The binder, a nanobody, covered a surface of the DUF5615 domain-containing protein from Alphaproteobacteria where helices, strands and loops meet. Its CDR2 lay on a largely hydrophobic patch, with CDR1 at the edge and CDR3 against a neighboring helix. All complexes were modeled, so both the contacts and the binding outcomes are predictions rather than measurements.

Target sequence: MSRRKSSIPFFTDNDVPDDVGRFLWDSGHDVTRLRDVMLDSSADPVVAAACRQQGLVLITHNVKHFRAIVRDHEVTRGQVDTLNRIEMGCKQIRSKARMEAALSLIEAEWARAEAQKTGMRIWIGDEVIRIHR

Starting nanobody: QLQLVESGGGLVQPGGSLRLSCEASGFSFRFYGAGWYRQAPGKQRELVAYINILSFPSYADSVKGRFTISRDNAKNTVYLQMNSLRPEDTAIYYCAKEEKGYDLSSSWYWGKGTPVTVSS

Structure prediction before any mutation:
Amino acid sequence: MSRRKSSIPFFTDNDVPDDVGRFLWDSGHDVTRLRDVMLDSSADPVVAAACRQQGLVLITHNVKHFRAIVRDHEVTRGQVDTLNRIEMGCKQIRSKARMEAALSLIEAEWARAEAQKTGMRIWIGDEVIRIHR
Amino acid sequence: QLQLVESGGGLVQPGGSLRLSCEASGFSFRFYGAGWYRQAPGKQRELVAYINILSFPSYADSVKGRFTISRDNAKNTVYLQMNSLRPEDTAIYYCAKEEKGYDLSSSWYWGKGTPVTVSS
């Protein structure tokens, strides 16, 4: 099996359509679906903690909830924490198209984040893509 | 070069314990599922324990409550703690790295195995 040297370890939340994960996989990246590795009753803080611990890049439409989880974690621990994540602020039906438009930018940002040992946080809206540093 | 090196096997009495270790090199275990398989003489190789990419474990019915799989990503190592060993646990134990696809099928990269004998 040939592995892409710069593959990104994506992890898709249950709200992310499967065609997004398929597109990312076909583009040479690793993709794990939440439903394949956890029961659907798992709480979002558990998902965030697992992704953080394993160095995965979470893709989610549940943006506000995960932002609150990250803020609570930083306050509780008294230190900056970086959950690598792609925040889907677009309509769910548009998720694949928006991911296709964003992929080159995500790949470039991941290379920068790894080189600088910082986290990656990208917002993908219906019209705009934002990198948060 | 991908390599899995198992250790910790040996001879043990029934009711005893062993801890198997599997150290990986050439890749980072953190990004893959990992497992332990075993093969007794004359039997097919069977999955004993699996730990997924989020570190959630699962077990064969025959070992639930007695065996514990874990991982230490900092050491690039996967463990199998085997307690309350029985003669039927005698087998060669193989560390395995999951080679996942996006489809339903998975394949495995295997270690060389470490023998475990449970005998009076």

Residues are numbered sequentially along each chain, not by an antibody scheme. Each candidate was made from, and compared with, the baseline, the best design up to that point.

The first candidate combined N52T and F56S in CDR2, where Asn52 hydrogen-bonded to the backbone of target Val37 and Phe56 rested against target Met38. Computed binding went down. The variant could not be placed reliably, and losing either contact may have been responsible.

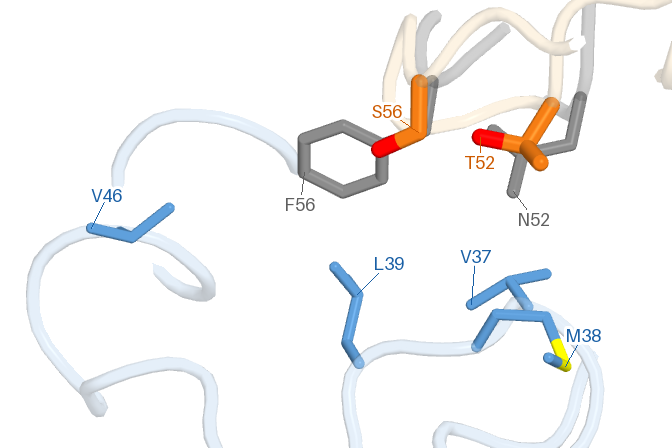
N52T and F56S near target Val37 and Met38, with old side chains gray, new ones orange and target residues blue. In every panel, a dashed line is a polar contact in that particular model; some don't hold up in repeat predictions, and the text doesn't count them.

F56E alone replaced the ring lying on target Met38 with a carboxylate. This lowered computed binding. No dependable pose emerged, but a charged group is probably a poor partner for methionine's nonpolar side chain.

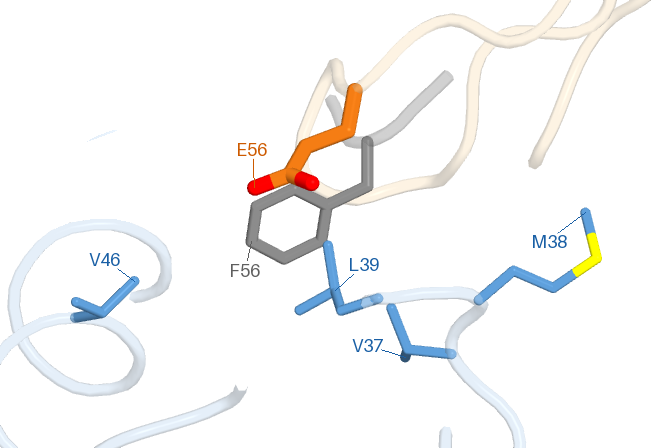
F56E beside target Val37, Met38, Leu39 and Val46.

Another candidate carried Y32K, F56P, Y102D and D103K. Binder Tyr32 and Asp103 grazed target Arg3 and Arg22, respectively, Phe56 touched target Met38, and Tyr102 lay among target Gly21, Arg22, Trp25, Val31 and Arg33. Computed binding fell sharply. The pose was uncertain, and although the loss of aromatic contacts was a plausible cause, no single substitution could be blamed.

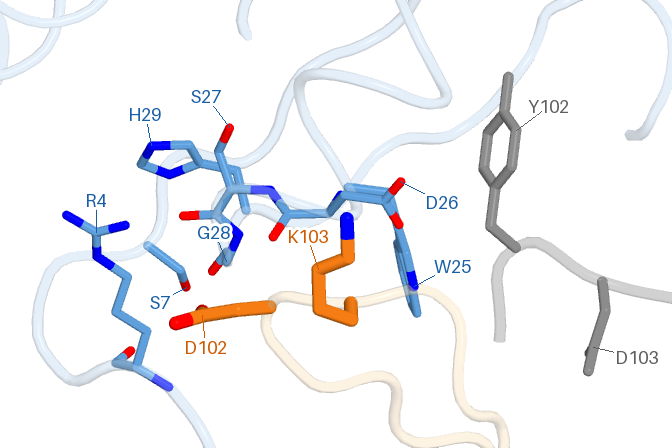
Y102D and D103K, overlaid on the earlier design's pose, near target Trp25 and Asp26.

L54F enlarged a CDR2 leucine seated among target Phe11, Val37, Met38 and Ala50. The result was a decrease in computed binding. The new contacts were unresolved, but the site may fit a branched aliphatic side chain better than a rigid ring.

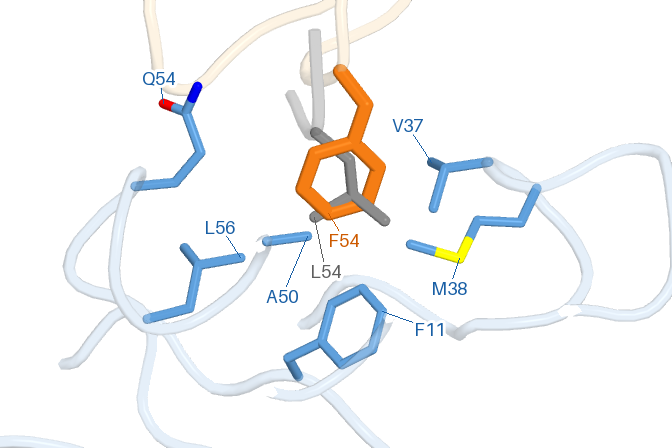
L54F among target Phe11, Val37, Met38 and Ala50.

In CDR3, Y102S changed only the tyrosine, which supplemented its packing with hydrogen bonds to the backbone of target Asp18 and Arg22. Computed binding dropped steeply, and no trustworthy pose was found. Serine was presumably too short to reach across this surface.

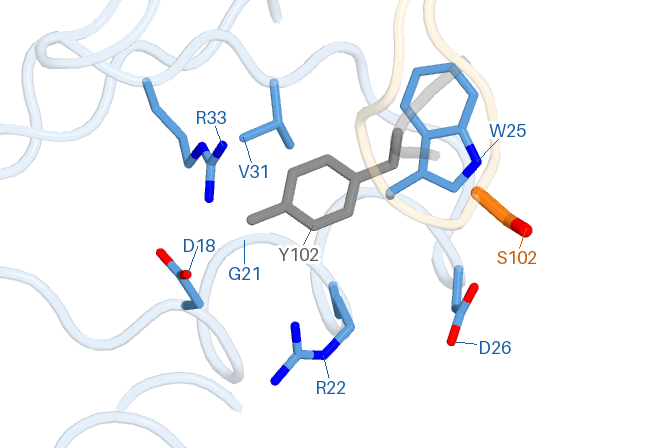
Y102S near target Asp18, Arg22, Trp25 and Arg33.

R30N altered a CDR1 arginine whose backbone hydrogen-bonded to target Gln54. Computed binding went up substantially, and this candidate became the baseline. Asn30 kept that bond and added one to the backbone of the same glutamine. Binder Phe31 also gained contact with target Gly55, and framework Asn73 bonded to the backbone of target Gln53. A neutral amide probably suited the exposed backbone at this helix end better than a long, charged side chain.

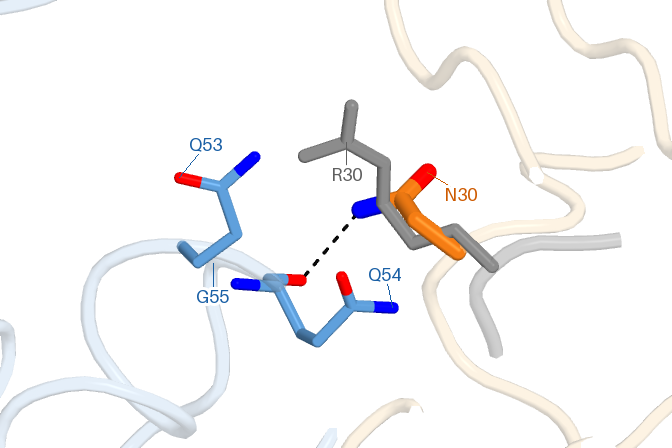
R30N beside target Gln53, Gln54 and Gly55.

G101L added a side chain to a CDR3 glycine that only brushed target Trp25. A large fall in computed binding followed, with no reliable placement of the binder. The loop may have needed glycine's small size or backbone freedom.

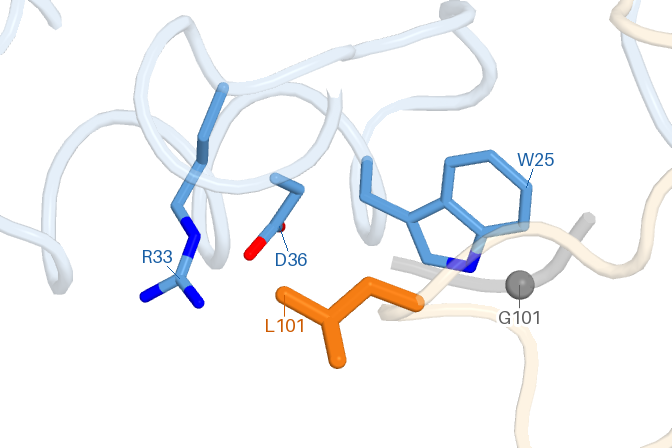
G101L near target Trp25, Arg33 and Asp36.

N30R, I53V, S55G and F56E were tested together. Binder Asn30, Ser55 and the Ile53 backbone all hydrogen-bonded to target Gln54, while the Ile53 side chain touched target Thr32 and Leu56, and Phe56 touched target Met38. Computed binding went far down, and the pose was unresolved. Arg30 and Glu56 had each been unfavorable in single comparisons, so the effects of Val53 and Gly55 remained unknown.

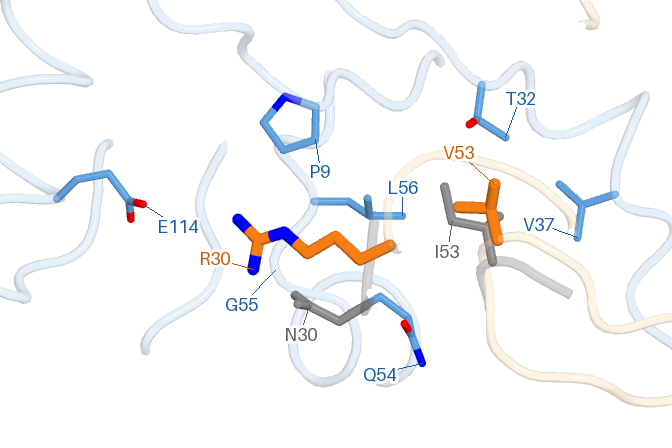
I53V and N30R near target Thr32, Gln54 and Leu56.

Y32K replaced a CDR1 tyrosine that, in this baseline, lay against target Asp30 and hydrogen-bonded to it. Computed binding decreased markedly. Lys32 formed a salt bridge with that aspartate, but binder Asn30 and Ile53 lost their hydrogen bonds to target Gln54. The ring may have helped position the loops, a role that charge pairing did not replace.

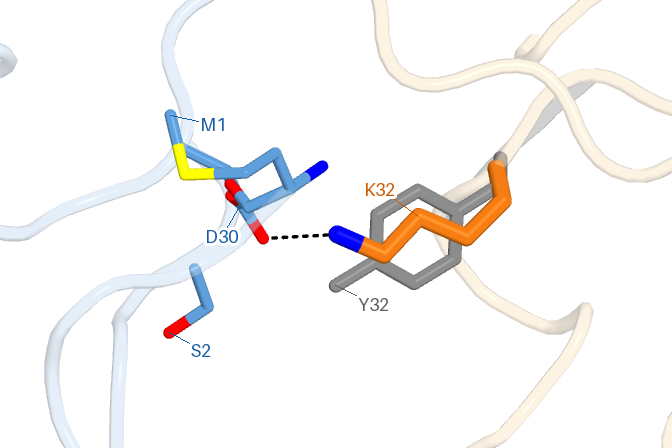
Y32K with target Met1, Ser2 and Asp30.

E99L exchanged a CDR3 glutamate resting on target Met1 for leucine. It sent computed binding sharply down. Leu99 made no persistent target contact, and binder Leu104 left target Asp36, although binder Lys100 and Tyr102 gained contacts with target Trp25, and Lys100 with target Thr32. These shifts suggested a rearranged loop but did not explain the size of the loss.

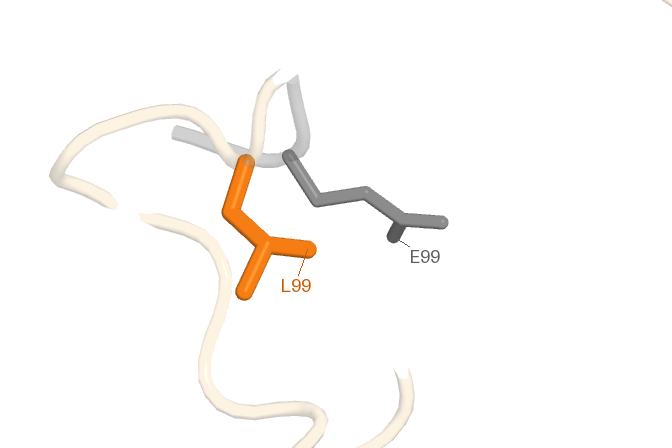
E99L, with the old binder overlaid on the new pose and no target residue close enough to draw.

The next candidate combined N30Q, F31Y, L104G and W108F. In the binder, Asn30 bonded to target Gln54, Phe31 covered target Pro9 and Gly55, Leu104 touched target Asp36, and Trp108 had no lasting contact. Computed binding rose, and all four substitutions were carried forward. Gln30 preserved the hydrogen bonds, Tyr31 met target Pro9 and Leu56, Gly104 only skimmed the surface, and Phe108 found no steady partner. Binder Phe56 gained target Leu39, but it and Leu54 lost target Met38, and framework Asn73 lost its bond to target Gln53. Keeping an amide and a ring in CDR1 probably conserved its fit, though the source of the gain was unclear.

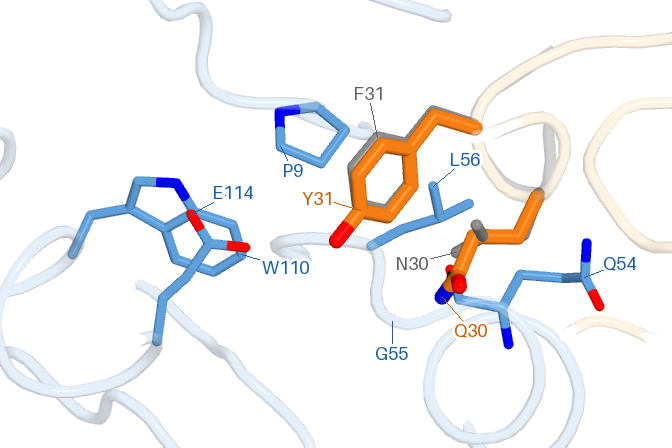
F31Y and N30Q near target Pro9, Gln54, Gly55 and Leu56.

S28D, Y31F, S55G and F56E followed as a set. Binder Ser28 had no stable contact, whereas Tyr31 touched target Pro9 and Leu56, Ser55 bonded to target Gln54, and Phe56 now lay on target Leu39 and Val46. Computed binding declined steeply, leaving no credible pose. Glu56 probably contributed, given its earlier effect alone.

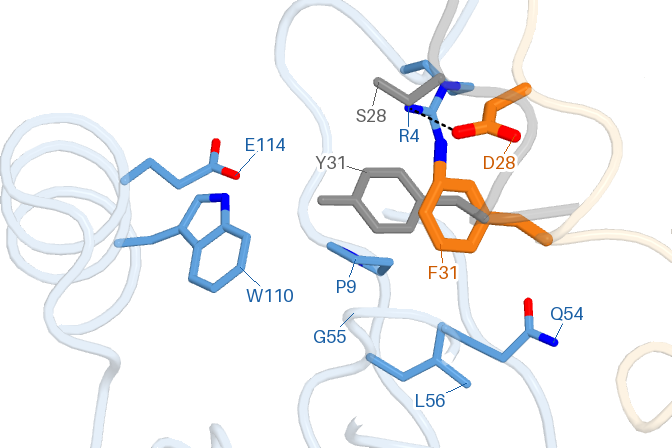
Y31F and S28D near target Arg4, Pro9 and Leu56.

I53H and F56I changed two hydrophobic CDR2 residues, Ile53 against target Thr32 and Leu56, and Phe56 against target Leu39 and Val46. Together they greatly reduced computed binding. The complex could not be modeled with confidence, so a polar histidine in the hydrophobic patch and the loss of the phenyl ring both remained possible causes.

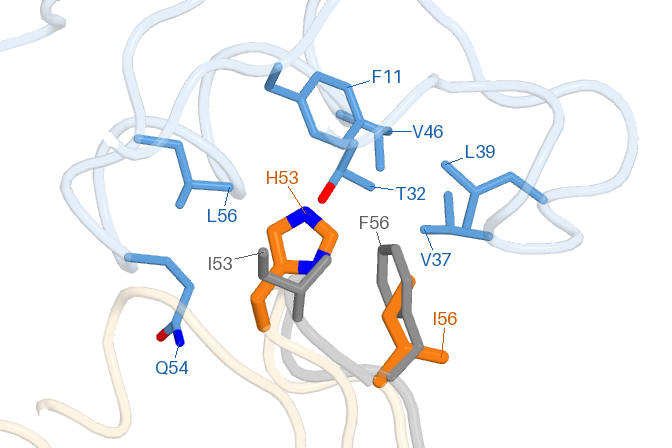
I53H and F56I, overlaid on the earlier design's pose, near target Thr32, Leu39, Val46 and Leu56.

Y31R was paired with G101N, replacing the ring on target Pro9 and Leu56 and the glycine at the edge of target Trp25. Computed binding went down by a wide margin. Arg31 retained only the proline contact, Asn101 scarcely reached the tryptophan, and binder Ile53 lost target Thr32. Poorer CDR1 packing, strain in CDR3 or both may have been involved.

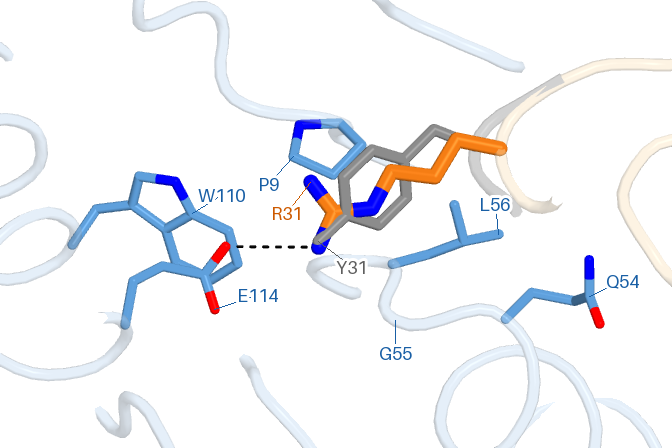
Y31R near target Pro9, Gln54, Gly55 and Leu56.

Y102R and F108W were introduced together. Binder Tyr102 hydrogen-bonded to target Asp18 and Arg22 and packed broadly around target Trp25, while binder Phe108 had no consistent contact. Computed binding went up, making this candidate the baseline. Arg102 lay along target Arg22, Trp25 and Asp26 and formed a salt bridge with the aspartate, despite the like charge of Arg22. Binder Ile53, Phe56 and Lys100 gained contacts with target Phe11, Met38 and Trp25, respectively, while Ile53 lost its bond to target Gln54 and Phe56 left target Leu39. Arginine plausibly combined enough length for packing with a useful charge pair. Trp108 still lacked a steady contact, but an indirect contribution could not be excluded.

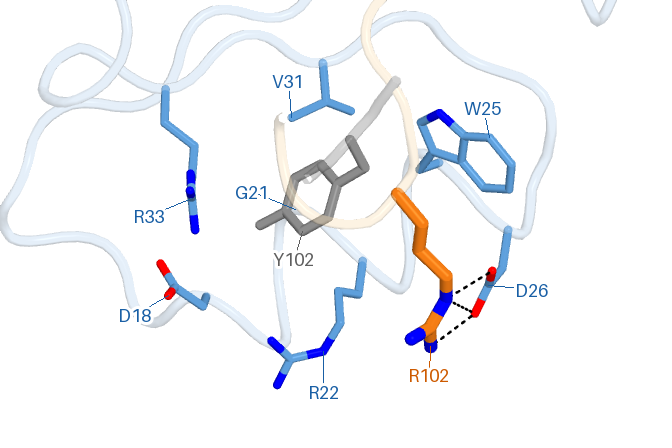
Y102R near target Arg22, Trp25 and Asp26.

This candidate was the best overall, with computed binding far above that of the start and a confidently predicted interface. Its net substitutions were R30Q, F31Y, Y102R and L104G.

Final nanobody: QLQLVESGGGLVQPGGSLRLSCEASGFSFQYYGAGWYRQAPGKQRELVAYINILSFPSYADSVKGRFTISRDNAKNTVYLQMNSLRPEDTAIYYCAKEEKGRDGSSSWYWGKGTPVTVSS

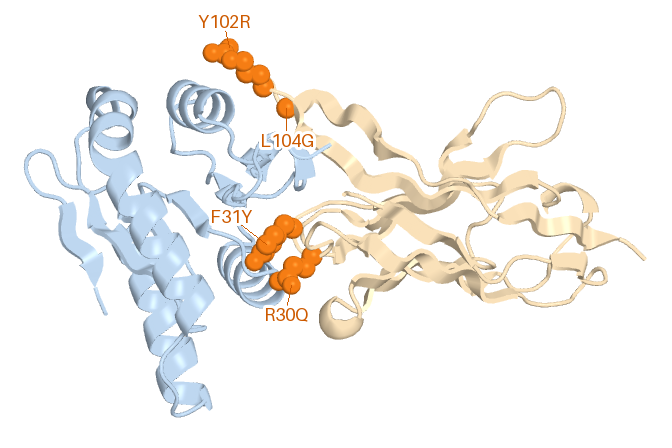
The final complex, with the target pale blue, the binder pale orange and side chains that differ from the start as orange spheres.

Overall, the predictions favored a hydrophobic CDR2, with Ile53, Leu54 and Phe56 covering the patch around target Phe11, Val37, Met38 and Leu56. Hydrogen bonds bordered this patch, from binder Asn52 to the backbone of target Val37, and from binder Ser55, Asn73 and a neutral amide residue at position 30 to target Gln54. The preferred CDR1 kept aromatic rings at positions 31 and 32, against target Pro9 and Asp30. In CDR3, the models favored Glu99, Gly101 and a large residue at 102, tyrosine or arginine, able to lie against target Trp25 while making polar contacts. They disfavored arginine at binder position 30, lysine at 32, phenylalanine at 54, glutamate at 56, leucine at 99 or 101, and serine at 102.